The target is an ASCH domain-containing protein from Thermomonosporaceae.

Target sequence: MQAISVRQPWAFAIARGGKTVYNHALPTAYRGPLLIHASMRVDLASCDSPLIRSAGWDPSDPLATLGAVIALAELTDVCTAAVHGERCDCGPWAEPQRYHWRLADVRPLPRPIVALGRVDPWIPPPSLVSEVHAMLATAAKPATLDAGR

Starting binder: MKTYEELFAELTAKDYIEVRDAVKEMGKEEFLEFLKENNIKTNMTEDELDYHWEDISAIMDYNEEEEFLKILVYILKLIR

All structures, and all gains, losses and neutral effects described here, are computed rather than measured.

## Variant 1: Leu11Ala

Leu11Ala shortens a binder loop residue whose backbone hydrogen-bonds to target Thr65 and Leu66. The mutation is predicted to be deleterious, so the starting binder remains the parent, the best design so far. The variant has no reliable bound model. Alanine can make the same backbone bonds, which suggests that the leucine side chain helps position the loop.

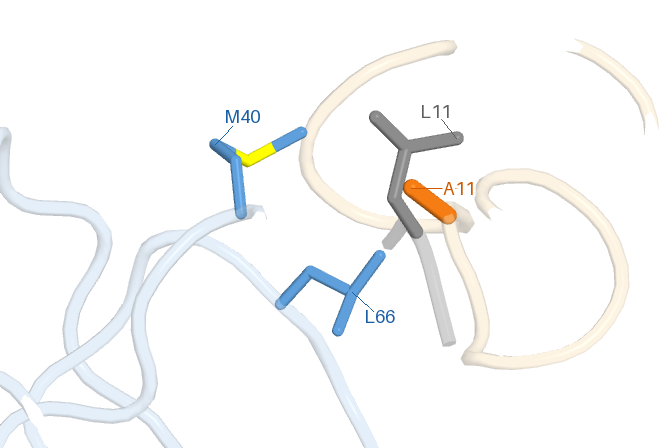
Leu11Ala, with the old side chain in gray, the new one in orange, and target Met40 and Leu66 in blue. Only one of the repeated predictions is pictured each time, with dashes for its possible hydrogen bonds; the text follows the consensus of the predictions, so the two can differ.

## Variant 2: Asp61Ser and Leu72Phe

Asp61Ser replaces the binder's salt-bridge partner for target Arg41, and Leu72Phe enlarges a residue that grazes target Met40. Predicted affinity is lower, and neither is kept. The binder cannot be placed with confidence. Lost charge pairing and crowding near Met40 are both plausible causes.

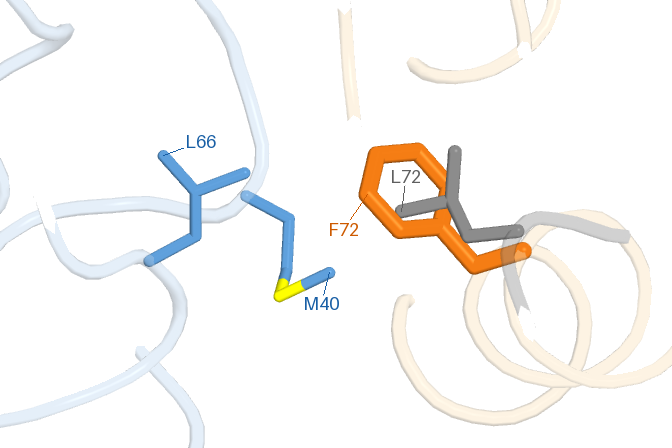
Leu72Phe beside target Met40 and Leu66.

## Variant 3: Lys14Glu and Arg20Pro

Both mutations fall in binder helix 2. Lys14Glu reverses the charge of a residue that lies against target Pro59 and Ser60 and shares a backbone hydrogen bond with Pro59. Arg20Pro replaces a contact with target Leu44. The pair is predicted to impair binding and is dropped. No dependable complex emerges, but proline lacks an amide hydrogen and may disrupt the helix.

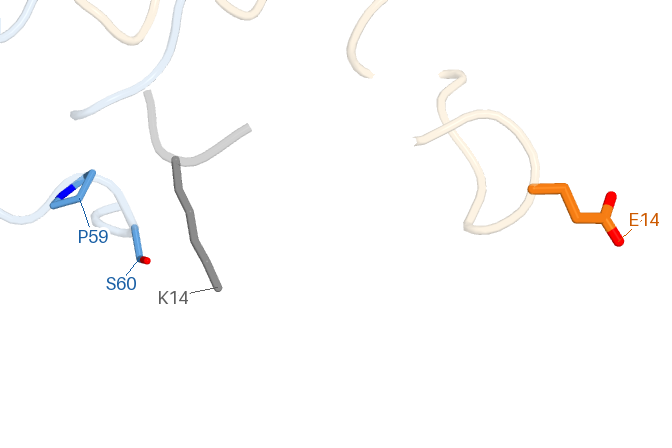
Lys14Glu near target Pro59 and Ser60, with the variant overlaid on the parent's pose.

## Variant 4: Met60His and Phe68Ile

Met60His alters a helix 5 residue resting on target Met40 and Arg41, while Phe68Ile alters a helix 6 residue just within reach of Met40. The variant is inferior by the score, and the parent stays. Its placement is uncertain. A polar ring may fit less well than flexible methionine, although the two mutations cannot be separated here.

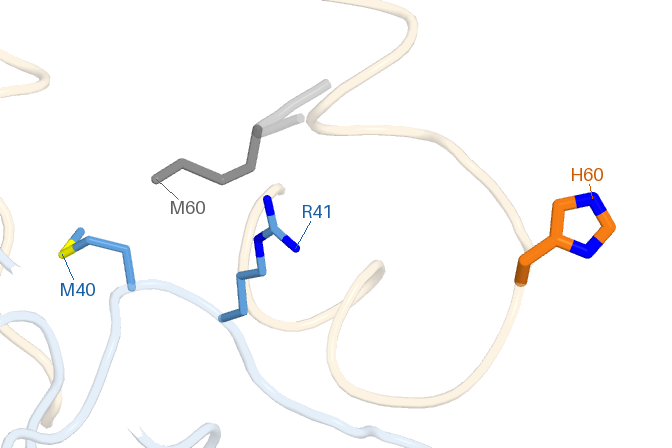
Met60His near target Met40 and Arg41, with the variant overlaid on the parent's pose.

## Variant 5: Ile56Phe and Asn63Ser

Ile56Phe in helix 5 and Asn63Ser in the following loop change binder residues with no consistent target contact. Together they are predicted to be beneficial, and both enter the parent.

Phe56 rests on target Leu44, and the backbone of Ser63 hydrogen-bonds to target Arg41. Binder Ser57 gains a bond to the backbone of target Val42, and binder Asp61 a salt bridge with target Arg7. Binder Met60 trades its packing for a backbone bond to Arg41, while binder Ile17 leaves Leu44. The larger ring may help seat helix 5, but neither mutation is tested alone.

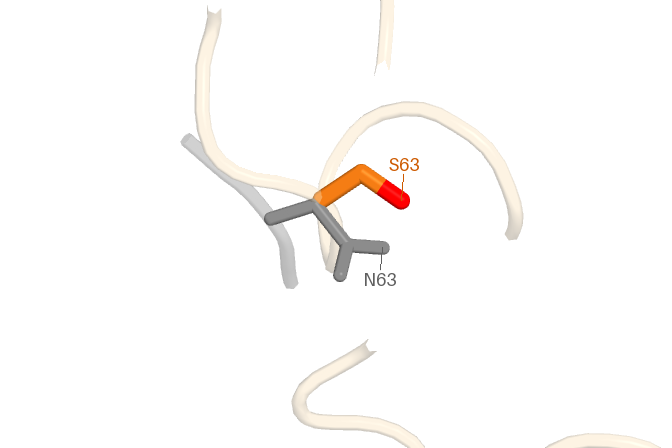
Asn63Ser, with the old binder overlaid on the new pose and no target residue near enough to draw.

## Variant 6: Phe8Arg

Phe8Arg replaces a helix 1 residue that has no lasting contact with the target. Predicted affinity is higher, and the mutation is carried forward. Arg8 hydrogen-bonds to the backbone of target Leu66 and Gly67 and lies against target Val114. Binder Ile17 and Arg20 also regain target Leu44, though packing by Ile17 on target Pro59 and by binder Phe68 on target Arg41 is lost. Arginine probably helps by reaching backbone carbonyls with hydrogen-bond donors that phenylalanine lacks.

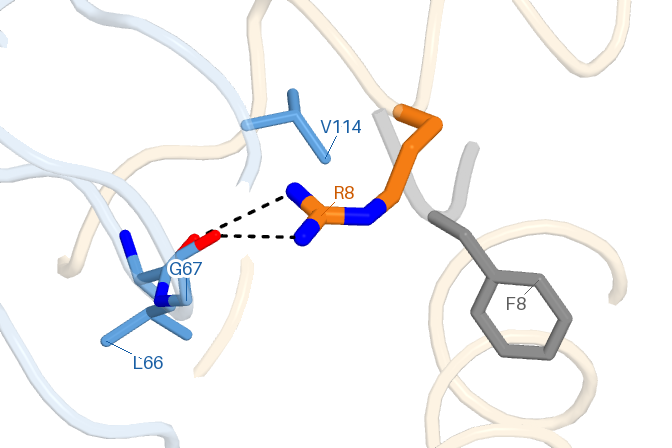
Phe8Arg with target Leu66, Gly67 and Val114.

## Variant 7: Arg20Ala and Glu65Lys

Arg20Ala trims a side chain touching target Leu44, and Glu65Lys reverses a helix 6 charge lying against target Met40 and Leu116. The combination is predicted to be damaging and is set aside. Ala20 still meets Leu44, but Lys65 leaves Met40 and only brushes Leu116. Among other shifts, binder Arg8 loses its bond to target Gly67. Reduced packing at position 65 may contribute, as may a positive charge near target Arg41.

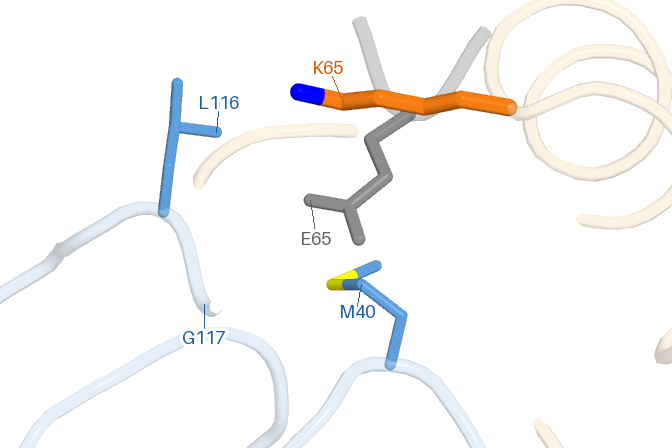
Glu65Lys with target Met40, Leu116 and Gly117.

## Variant 8: Leu11Ile

Leu11Ile moves the side-chain branch in the loop residue whose backbone bonds to target Thr65. By the score it is inferior, so leucine stays. Ile11 keeps that bond and adds both packing and a backbone bond with target Leu66, so the contacts do not explain the result. Branching next to the backbone might strain the loop.

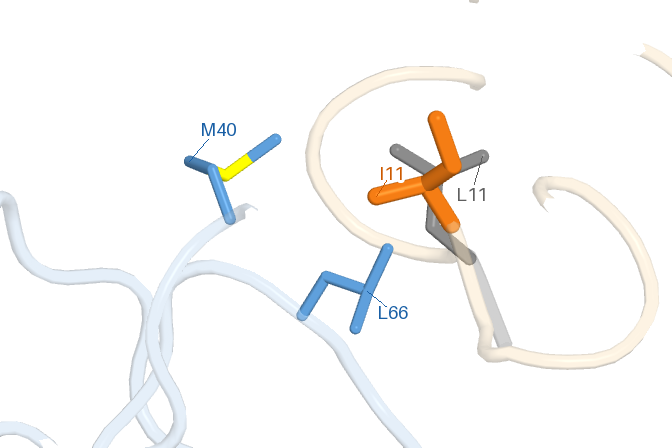
Leu11Ile beside target Met40 and Leu66.

## Variant 9: Asp61Glu and Glu64Pro

Asp61Glu lengthens the acid paired with target Arg41, and Glu64Pro changes a loop residue without a regular target partner. The pair is predicted to be roughly neutral, and the parent is unchanged. Glu61 preserves the salt bridge and Pro64 makes no stable contact, suggesting that either acid can serve Arg41.

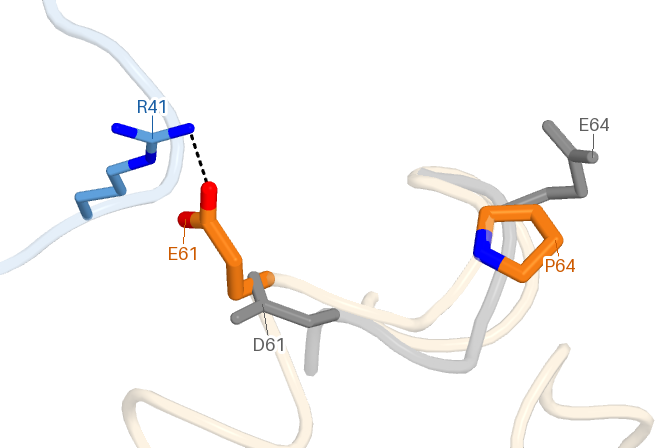
Asp61Glu and Glu64Pro with target Arg41.

## Variant 10: Asp61Glu and Ser63Phe

Asp61Glu again alters the partner of target Arg41, now alongside Ser63Phe, at a loop position with no persistent contact in the current parent. This variant is superior by the score, and both mutations are kept.

The backbone of Phe63 bonds to Arg41, and binder Phe68 packs against the same residue, while Glu61 only grazes it. Binder Arg20 leaves target Leu44. Since Asp61Glu brings no evident gain in variant 9, Phe63 is the likelier contributor, perhaps by shaping the loop, though it is not isolated.

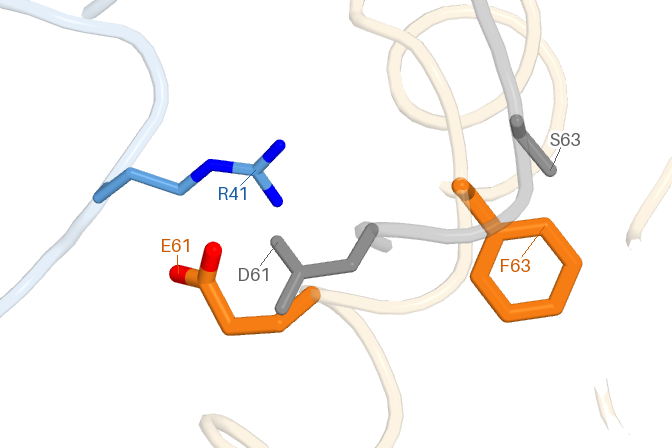
Asp61Glu and Ser63Phe with target Arg41.

## Variant 11: Ile17Leu and Glu65Phe

Ile17Leu reshapes a side chain touching target Leu44 and Pro59. Glu65Phe replaces an acid that lies on target Met40 and, in this parent, pairs with target Arg41. Predicted affinity is much lower, and both are discarded. There is no trustworthy bound structure. Phenylalanine cannot form the salt bridge, a plausible cost, but altered packing at position 17 may also matter.

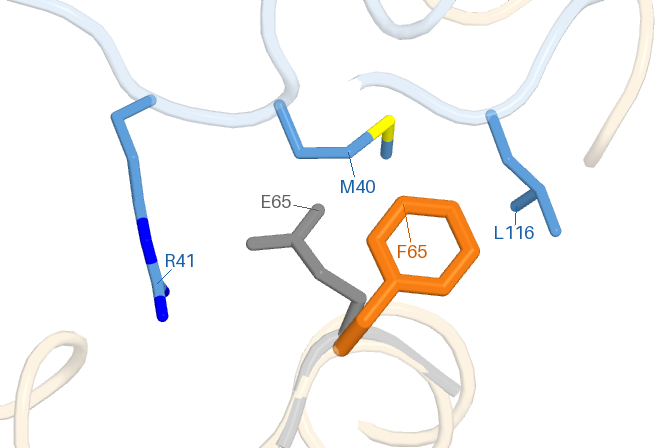
Glu65Phe with target Met40, Arg41 and Leu116.

## Variant 12: Arg8Trp and Ala13Asp

Arg8Trp replaces the arginine bonded to the backbone of target Gly67. Ala13Asp adds charge to a helix 2 residue that nestles against target Trp57 and Pro59 and shares a backbone bond with target Ala64. The pair is predicted to be severely damaging and is not kept. Modelling gives no convincing complex. Tryptophan probably cannot reproduce arginine's bonds, and aspartate would be costly to bury against nonpolar rings.

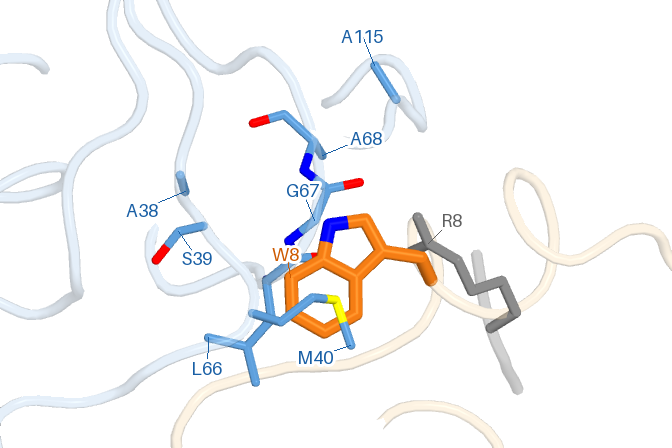
Arg8Trp, overlaid on the parent's pose, among target residues including Met40, Leu66, Gly67 and Ala115.

## Variant 13: Ala9Trp and Phe68Ile

Ala9Trp enlarges a helix 1 residue that scarcely reaches target Val114, and Phe68Ile shrinks one lying against target Met40 and Arg41. The variant is predicted to improve binding greatly and becomes the parent.

Trp9 packs against Val114, and Ile68 retains both partners. Binder Thr12 and Ser57 gain hydrogen bonds to the backbone of target Pro59 and Leu44, respectively, and binder Glu61 settles against Arg41. Covering nonpolar Val114 with a broad ring is a plausible source of the gain. Phe68Ile also appears in the inferior variant 4, but with a different parent and partner, so its share remains unknown.

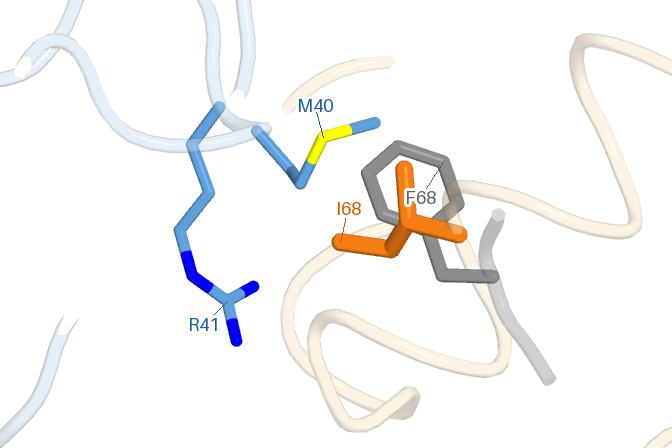
Phe68Ile with target Met40 and Arg41.

## Variant 14: Thr12Asn and Glu61Tyr

Thr12Asn changes the loop residue bonded to the backbone of target Pro59, and Glu61Tyr replaces an acid now bridging target Arg7 and Arg41. The mutations are predicted to be deleterious together, and the parent stands. Asn12 loses the bond and only skims the target loop. Tyr61 touches both arginines and hydrogen-bonds to Arg7, which may not make up for the lost salt bridges.

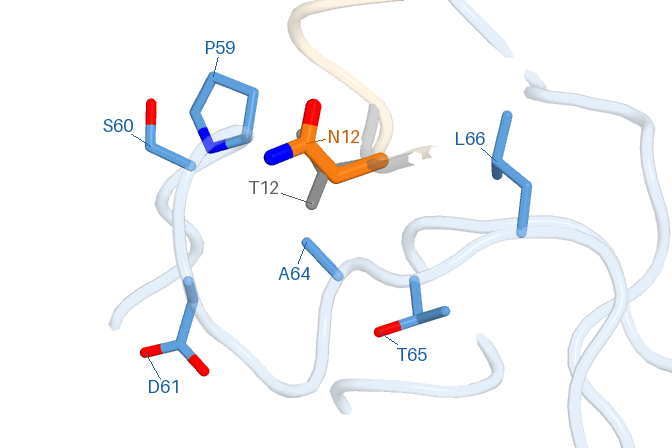
Thr12Asn with target Pro59, Ser60, Asp61, Ala64, Thr65 and Leu66.

## Variant 15: Lys77Leu

Lys77Leu removes a charge from a helix 6 position with no sustained target contact. It is predicted to be tolerated, with little change, and is not adopted. Leu77 likewise stays clear of the target, which probably explains the indifference.

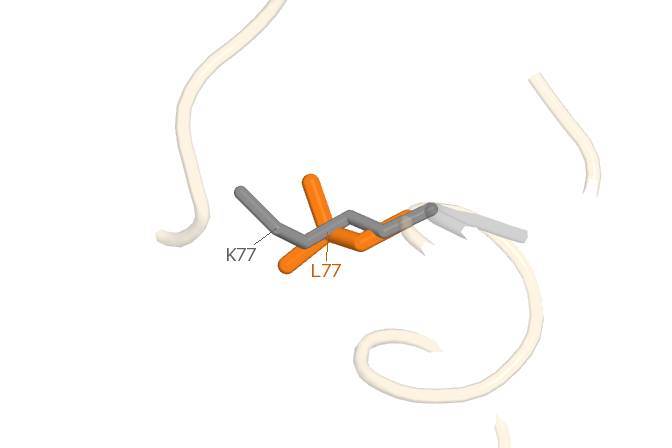
Lys77Leu, with no target residue near enough to draw.

## Variant 16: Arg8Lys and Ala13Leu

Arg8Lys changes the side chain that bonds to target Leu66 and Gly67 and touches Val114. Ala13Leu enlarges the residue against target Trp57 and Pro59, whose backbone bonds to Pro59 and Ala64. The pair is predicted to impair binding, and neither is retained.

Lys8 holds no steady contact, hinting that charge alone cannot replace arginine. Leu13 extends its packing to target Val42 and Leu44 but loses its backbone bonds, and binder Thr12 and Lys14 lose their bonds to Pro59. Binder Tyr4 takes over from Trp9 at Val114. The bulkier leucine may push the two backbones apart.

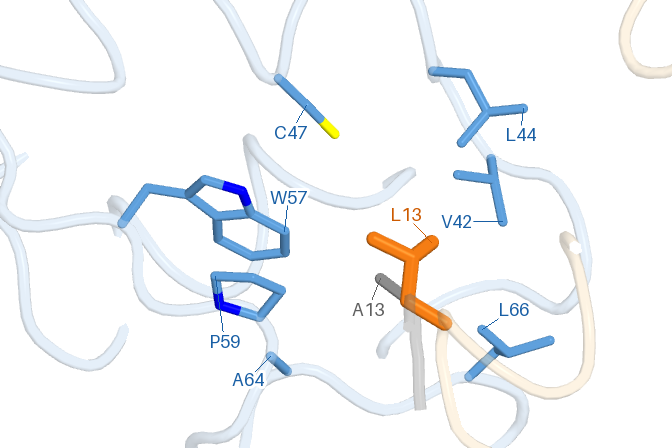
Ala13Leu among target residues including Val42, Leu44, Trp57, Pro59 and Ala64.

## Variant 17: Glu65Trp and Leu72Phe

Glu65Trp replaces an acid that lies against target Ser39 and Met40 and bonds to the Met40 backbone. Leu72Phe enlarges a residue in light contact with target Met40 and Leu66. The variant is far inferior by the score and is dropped.

Trp65 keeps only the Met40 packing, and Phe72 meets Leu66. Bonds from binder Arg8 to target Gly67, and from binder Thr12 and Ala13 to target Pro59, disappear. The added bulk may shift the binder enough to disturb distant hydrogen bonds.

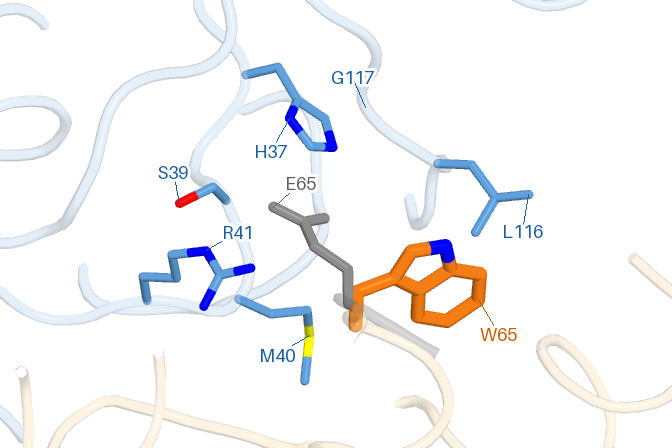
Glu65Trp among target residues including Ser39, Met40, Arg41 and Leu116.

## The resulting design

Variant 13 ranks highest, far superior to the start by the score, and its interface is predicted with confidence. Relative to the start it carries Phe8Arg, Ala9Trp, Ile56Phe, Asp61Glu, Asn63Phe and Phe68Ile.

Final binder: MKTYEELRWELTAKDYIEVRDAVKEMGKEEFLEFLKENNIKTNMTEDELDYHWEDFSAIMEYFEEEEILKILVYILKLIR

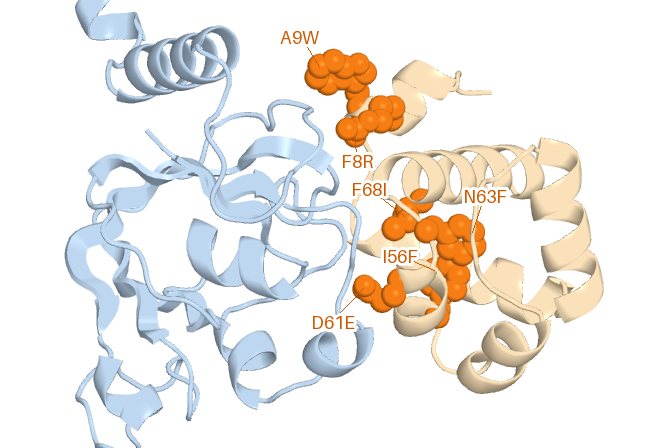
The final complex, with the target in pale blue, the binder in pale orange and side chains that differ from the start as orange spheres.

## What the predictions favor

Much of the modelled interface engages the target's backbone. The predictions favor arginine at binder position 8, bonding to target Leu66 and Gly67, and this is the only gain traced to a single mutation. They also favor leucine over alanine or isoleucine at 11. Binder Thr12 and a small Ala13 appear to keep residues 11 to 14 close to the target loop running from Pro59 to Leu66.

The other preferences rest on paired mutations and modelled contacts. Nonpolar binder side chains cover nonpolar target patches: Trp9 on Val114, then Tyr16, Ile17 and Phe56 around Leu44, and Ile68 and Leu69 on Met40. An acid at binder position 61 suits target Arg7 and Arg41, with binder Phe63 adding a backbone bond to Arg41. Glutamate at binder position 65 suits target Ser39 and Met40.

The predictions disfavor variants that give up binder Arg8 or the acids at 61 and 65, add bulk or charge at 13, place proline at 20, or enlarge Leu72 to phenylalanine. Extra packing appears to be a poor trade when it costs hydrogen bonds to the target's backbone.